Interviewer: The target is the protein component of bacterial ribonuclease P: MNTENEAEDRRLRRTERLLDGRDYRRVSRKGRRLTSRGFVMLVSPSRETETEQGPQAARLGMSASRRVGNAVTRNRVKRQIREWYRAEKHIIPGGKDYVLIVRRPAAGMSSGEIRQMLSRLIDQMSAKSQAGAVSRR

The starting binder is a nanobody: EVQLVESGGGLVQTGDSLRLSCAASGSTFSFHVMAWFRQAPGKQRELVARVSLDGDTTYADFAKVRFTISRDTAKQTVYLQMSSLRPEDTAVYYCAVRNGNSVYWGQGTQVTVSS

In silico complex, binder last:
Amino acid sequence: MNTENEAEDRRLRRTERLLDGRDYRRVSRKGRRLTSRGFVMLVSPSRETETEQGPQAARLGMSASRRVGNAVTRNRVKRQIREWYRAEKHIIPGGKDYVLIVRRPAAGMSSGEIRQMLSRLIDQMSAKSQAGAVSRR
Amino acid sequence: EVQLVESGGGLVQTGDSLRLSCAASGSTFSFHVMAWFRQAPGKQRELVARVSLDGDTTYADFAKVRFTISRDTAKQTVYLQMSSLRPEDTAVYYCAVRNGNSVYWGQGTQVTVSS
């Protein structure tokens, strides 16, 4: 019963996963919303106070309802998301919790299309935060 | 090897301002998070502020009004502008950065605020 989860676990470390239902609810309720075709990403600062162990890593949670497709389809899209996340870690901001919600259009997308739509979400986040971070003297 | 060089600490009077700088070298990629922590005598090290790769910031409650964190990603440098300093702000201030699972710390710079 754990074979699929074990394969997915080997692609992302436990410290990179958003596992607690309360964290999902917090990010889903308060998170900044970003969209692309087939995906919604909700982003919130990590809730844990930073400790002597330093600034916190990014954590990713995923949600795909039955409306996206059957279990095989949903797990395929989730696997592509994890592969994208691992490959793009160097540009994904840390100190944040992410909930990535899969919508129906993603079910028919190729791996390349999925990666393109996910990267558009990161681009939106960087552009807006950079504009908002321009300081005055 | 990643190296962090902190500067800007010193002795100041209550009400003064200071700007801390921390330049990171030895990395060809941008850090996911850059942050300032502090440790006062007899206390545990605590977050002052952090700034994520996208420029988004988070502050400890005591820092929200008086301190401003910023980063220059091209120079891999993080700053902490401290204003309206109080004796309670006396501490060693540490720069810290994260790249994936690796966290790197600076040596610390002393900030002393006299009455």
């Amino acid at each position: 019963m754990n074979t699929e989860n074990e394969a997915e676990d080997r692609r992302l470390r436990r410290t990179e996963r958003l596992l607690d239902g309360r964290d999902y609810r917090r990010v889903s309720r308060k998170g900044r919303r970003l969209t692309s075709r087939g995906f919604v990403m909700l982003v919130s600062p990590s809730r844990e106070t930073e400790t002597e162990q330093g600034p916190q890593a990014a954590r990713l949670g995923m949600s795909a309802s039955r409306r996206v497709g059957n279990a095989v389809t949903r797990n395929r899209v989730k696997r592509q998301i994890r592969e994208w996340y691992r490959a793009e870690k160097h540009i994904i901001p840390g100190g944040k919790d992410y909930v990535l919600i899969v919508r129906r259009p993603a079910a028919g997308m190729s791996s390349g299309e999925i990666r393109q739509m996910l990267s558009r979400l990161i681009d939106q986040m960087s552009a807006k935060s950079q504009a908002g971070a321009v300081s005055r003297r | 090897e990643v190296q962090l060089v902190e500067s800007g600490g010193g002795l100041v009077q209550t009400g003064d301002s200071l700007r801390l700088s921390c330049a990171a070298s030895g990395s060809t990629f941008s850090f996911h998070v850059m942050a300032w922590f502090r440790q006062a005598p007899g206390k545990q090290r605590e977050l002052v502020a952090r700034v994520s790769l996208d420029g988004d910031t988070t502050y400890a409650d005591f820092a929200k009004v008086r301190f401003t964190i910023s980063r220059d990603t091209a120079k891999q440098t993080v700053y902490l502008q401290m204003s309206s300093l109080r004796p309670e702000d006396t501490a060693v201030y540490y720069c810290a950065v994260r790249n994936g699972n690796s966290v790197y710390w600076g040596q610390g710079t002393q900030v002393t605020v006299s009455s």

Where do they meet?

Designer: Mainly at two target loops, S46 to A57 and I92 to G95, along with neighbors such as H90 and K96. The binder's CDR1 and CDR2 hold the second loop, while CDR3, framework residues and part of CDR1 surround P55 in the first. Numbering is sequential along each chain, without an antibody scheme. All structures and binding effects here are computed rather than measured, and may be mistaken.

Interviewer: Binder R50, in CDR2, hydrogen-bonds to the backbone of target G95. Following R50->D, how does the design compare with the start?

Designer: It is predicted to bind worse, so the start remains the incumbent, our best so far. No reliable pose emerges, but aspartate cannot donate that bond, and target E50 may repel it.

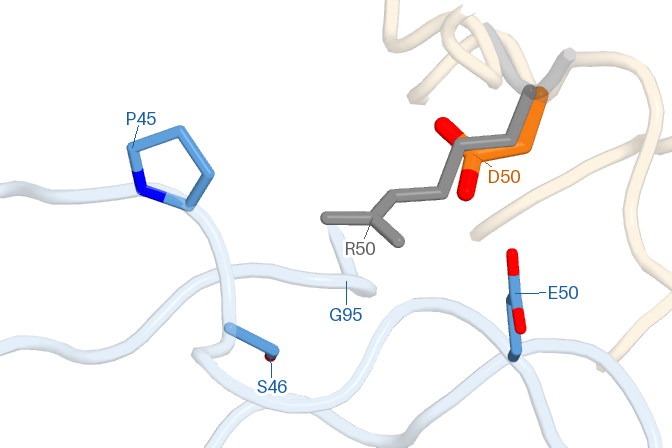
R50->D, with the old side chain gray, the new one orange, and target P45, S46, E50 and G95 blue. The close-ups each come from a single predicted structure, whose polar contacts are dashed; only those that persist from model to model count as bonds in the text.

Interviewer: Binder D54, also in CDR2, touches target P93 and M125 and forms a salt bridge with K96. In which direction does R50->S/D54->A push binding?

Designer: Sharply downward in the prediction, with the binder's placement uncertain. Shortening both residues probably sacrifices the G95 bond and the salt bridge, though I cannot divide the blame.

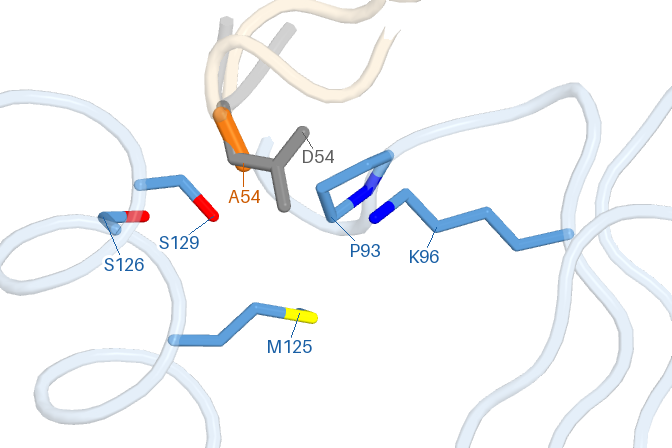
D54->A laid onto the earlier pose, near target P93, K96 and M125.

Interviewer: In the binder, CDR1's V33 rests against target P55 and G94, while CDR3's R98 bonds to the P55 backbone and lies along P55 to A57. How would V33->D/R98->W alter engagement?

Designer: It greatly weakens predicted engagement and leaves no trustworthy pose. Burying a charge beside proline could be costly, as could replacing arginine's flexible reach with a bulky ring.

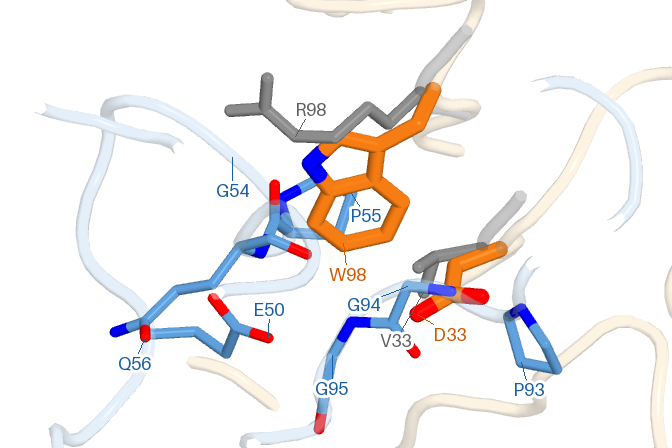
V33->D/R98->W laid onto the earlier pose, near target P55, Q56 and G94.

Interviewer: D54->I alone replaces a binder acid that pairs with target K96. How does that compare with the incumbent?

Designer: It is expected to bind far worse. The new contacts are unresolved, but the result suggests that a hydrophobic group near target P93 and M125 cannot substitute for the charge pair.

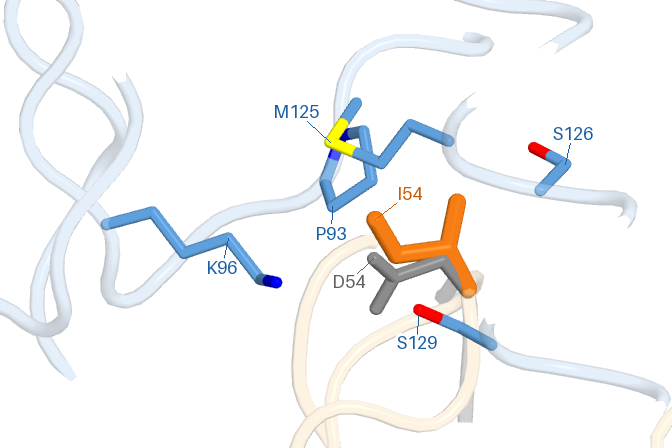
D54->I laid onto the earlier pose, beside target P93, K96 and M125.

Interviewer: Binder D56, in CDR2, also touches target K96 and forms a salt bridge with it. Which way does D56->H push binding?

Designer: Steeply downward, as modelled, with no dependable pose. Histidine removes the negative charge and adds a ring, and either might be responsible.

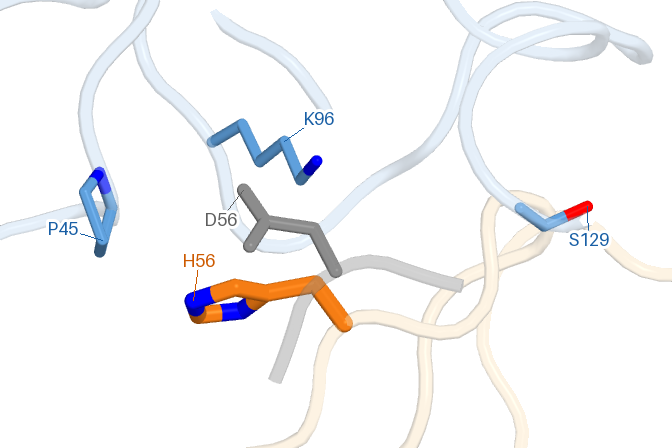
D56->H with target P45, K96 and S129.

Interviewer: Binder S52, in CDR2, hydrogen-bonds to the backbone of target G94. What does S52->V do to engagement?

Designer: It severely weakens computed engagement, and the geometry becomes uncertain. Valine lacks the hydroxyl, and its branched shape may crowd the target's backbone.

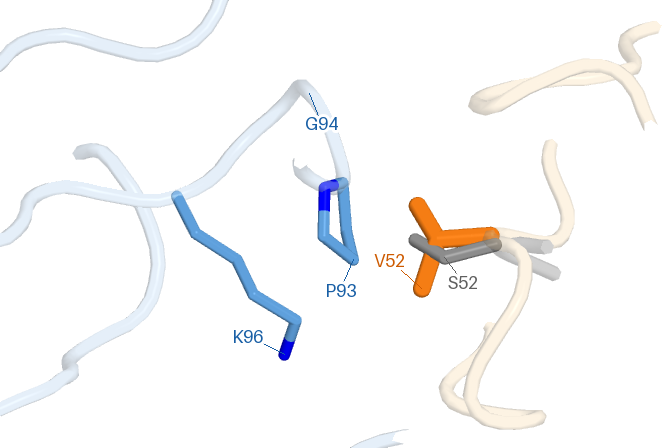
S52->V with target P93, G94 and K96.

Interviewer: Binder L53, in CDR2, nestles against target I91 and P93, while CDR3's G100 grazes target A57. How does L53->F/G100->S compare?

Designer: It is predicted to bind worse than the incumbent, without a clear pose. Phenylalanine may fit leucine's space poorly, or serine may restrict CDR3; the pair does not separate these possibilities.

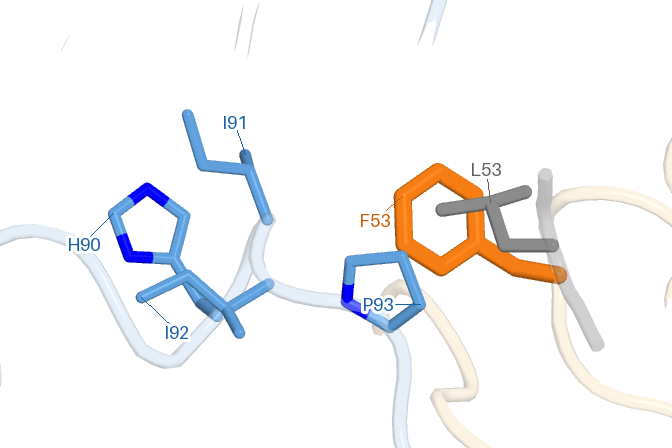
L53->F with target H90, I91, I92 and P93.

Interviewer: Binder N101, in CDR3, leans on target R13. In which direction does N101->W move binding?

Designer: Predicted binding stays about where it is, so the change is not kept. Tryptophan only brushes target K89, while binder F29 gains contact with target H90. The gains and losses may cancel.

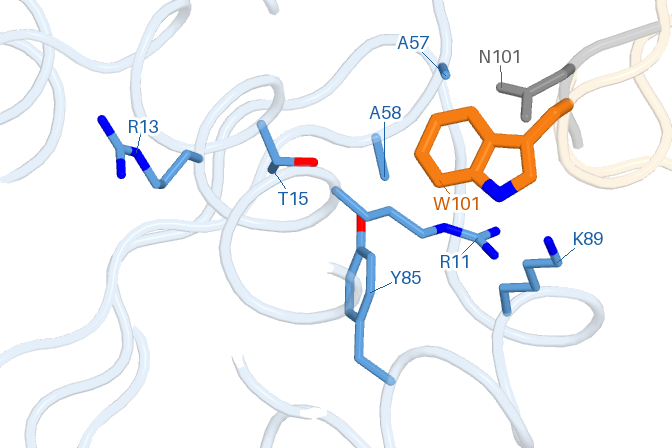
N101->W with target R13, Y85 and K89.

Interviewer: Back at the binder's D56, partner to target K96, how would D56->W affect engagement?

Designer: It weakens modelled engagement drastically, and no convincing arrangement appears. As with histidine, a ring replaces a small acid, so both size and charge remain suspects.

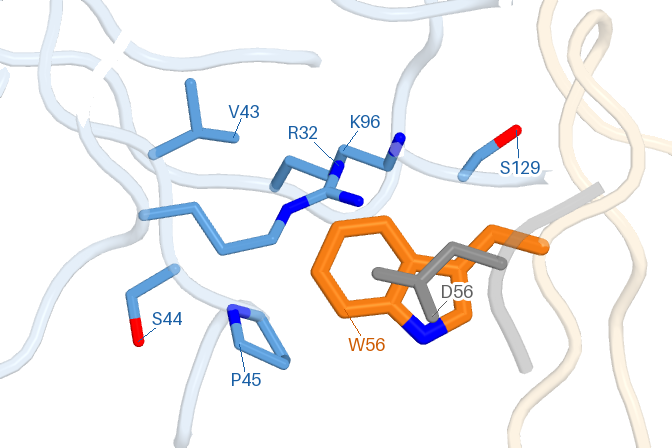
D56->W with target P45, K96 and S129.

Interviewer: G100->R puts a long side chain where the binder just skims target A57. How does it compare?

Designer: It is expected to bind comparably, and the incumbent stays. The arginine finds no lasting partner on the target, so it probably points into solvent.

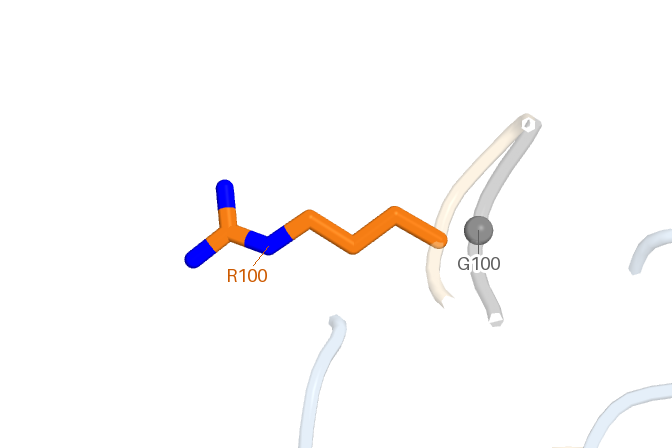
G100->R, with no target residue close enough to draw.

Interviewer: Where does D56->S, another replacement for that salt bridge to target K96, push binding?

Designer: Essentially nowhere in the prediction, so it is not adopted. Serine hydrogen-bonds to K96 instead. The charge at binder position 56 therefore looks dispensable, making bulk the likelier problem with histidine and tryptophan.

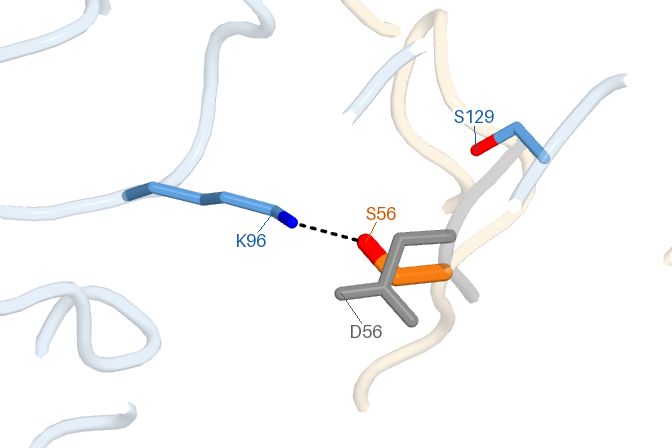
D56->S with target K96 and S129.

Interviewer: D56->L/R98->T alters both that K96 contact and the binder's hold on target P55 to A57. What happens to engagement?

Designer: It is computed to weaken greatly, leaving the pose in doubt. Leucine may be too bulky and nonpolar beside K96, and threonine too short to reach the P55 backbone. Either could account for it.

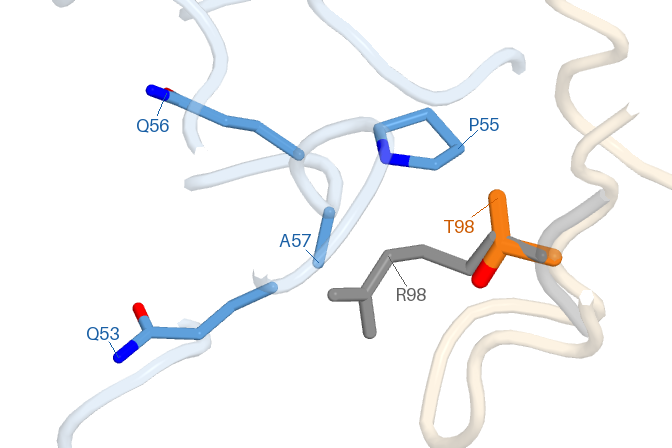
R98->T laid onto the earlier pose, near target P55, Q56 and A57.

Interviewer: L53->H replaces the binder leucine lying against target I91 and P93. How does that design compare?

Designer: Its predicted binding is similar, and the incumbent stands. Histidine retains the P93 contact, and binder N101 gains one with target K89. Binder S52 loses its bond to G94, and D54 its contact with P93. That tolerance suggests valine's problem at position 52 goes beyond a missing bond.

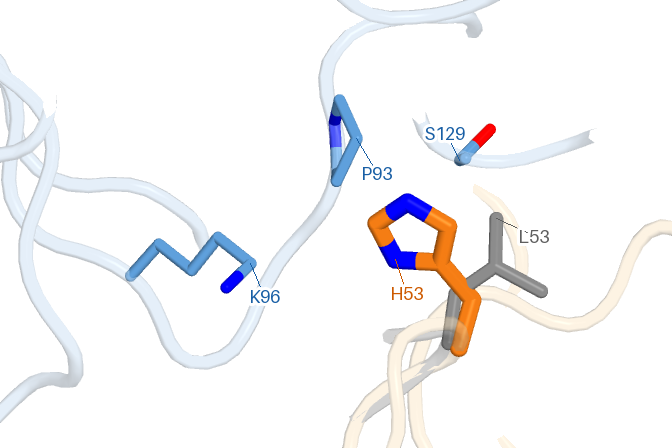
L53->H, with the old binder laid onto the new pose, near target P93, K96 and S129.

Interviewer: Binder Y59, in CDR2, makes no consistent target contact. Which way does Y59->A push binding?

Designer: Upward, by prediction, and this becomes the incumbent. Alanine hardly reaches target E48, but binder T58 now packs against E48, and binder R50 against target G95. Removing the ring may let its neighbors settle closer.

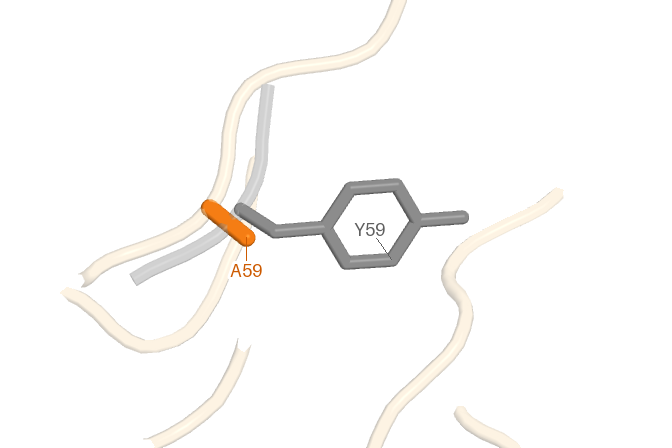
Y59->A, with no target residue near enough to show.

Interviewer: Binder H32, in CDR1, touches target K89 and H90, bonds to the K89 backbone, and shares a backbone-to-backbone bond with G94. How would adding H32->Q alter engagement?

Designer: It strengthens modelled engagement and is carried forward with Y59->A. Glutamine keeps the G94 bond and H90 contact, but bonds to the backbone of H90 instead of K89. Its flexible amide may suit this helix end better than a rigid ring.

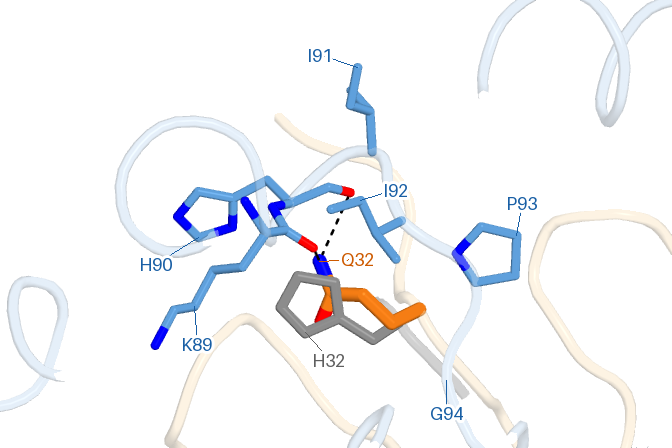
H32->Q with target K89, H90 and G94.

Interviewer: Binder F29, in CDR1, now rests on target H90. Following F29->H, how does binding compare?

Designer: It is predicted to be comparable, so phenylalanine stays. Histidine also lies against H90, suggesting either ring serves. Binder F37 and R50 lose their contacts with target E50, including R50's salt bridge; the contacts do not explain why that costs so little.

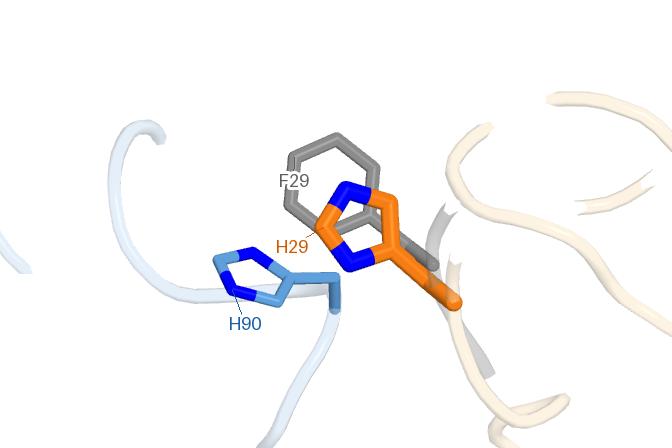
F29->H with target H90.

Interviewer: In the binder's CDR2, D56 still pairs with target K96, and T58 lightly touches target P45. In which direction does D56->G/T58->S push binding?

Designer: Upward in the prediction, and both changes are kept. G56 scarcely meets K96, while S58 sits against target E48. Binder Q44 gains contact with target T51, L47 a backbone-to-backbone bond with target E50, and R50 a bond to the backbone of target R47. Smaller residues may let that loop approach, though neither change can be credited alone.

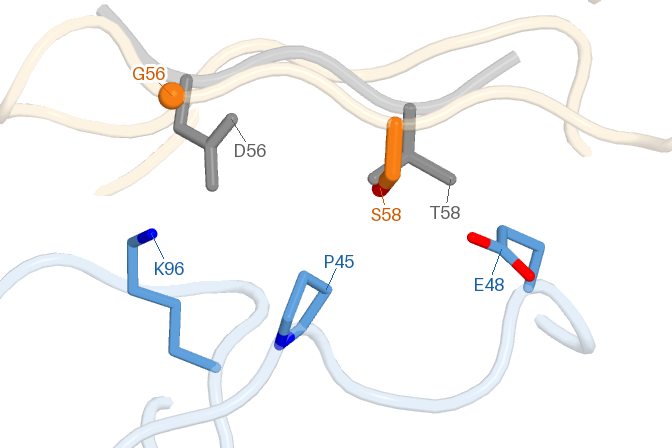
D56->G/T58->S with target P45, E48 and K96.

Interviewer: Which design is best overall?

Designer: The one carrying H32->Q/D56->G/T58->S/Y59->A. It is predicted to bind far better than the start, with a confidently modelled interface. Its sequence is: EVQLVESGGGLVQTGDSLRLSCAASGSTFSFQVMAWFRQAPGKQRELVARVSLDGGTSAADFAKVRFTISRDTAKQTVYLQMSSLRPEDTAVYYCAVRNGNSVYWGQGTQVTVSS

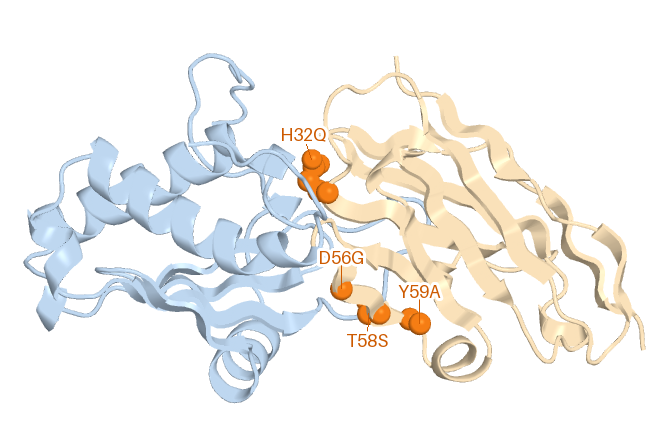
The whole final complex, with the target pale blue, the binder pale orange, and side chains that differ from the start as orange spheres.

Interviewer: What does this target want from a binder?

Designer: The predictions favor hydrogen-bond donors that reach its exposed backbone: binder Q32 to target H90, R50 to S46, R47 and G95, a small S52 to G94, and R98 to P55. They also favor an acid at binder position 54, facing target K96.

In the best model, binder V33, A35, F37, A96 and V103 give target P55 a nonpolar surround, and L53 covers target I91 and P93. The framework contributes too, with binder Q44, L47 and K64 engaging the acidic stretch from target E48 to E52. Most of these positions are never varied alone, so their importance is inferred from structure.

Small side chains are favored at binder positions 56, 58 and 59, while 29, 100 and 101 tolerate the single changes tried. The predictions argue against bulk at 56, valine at 52, and replacing R50 or D54. From paired changes only, they also caution against a charge at 33 or giving up R98.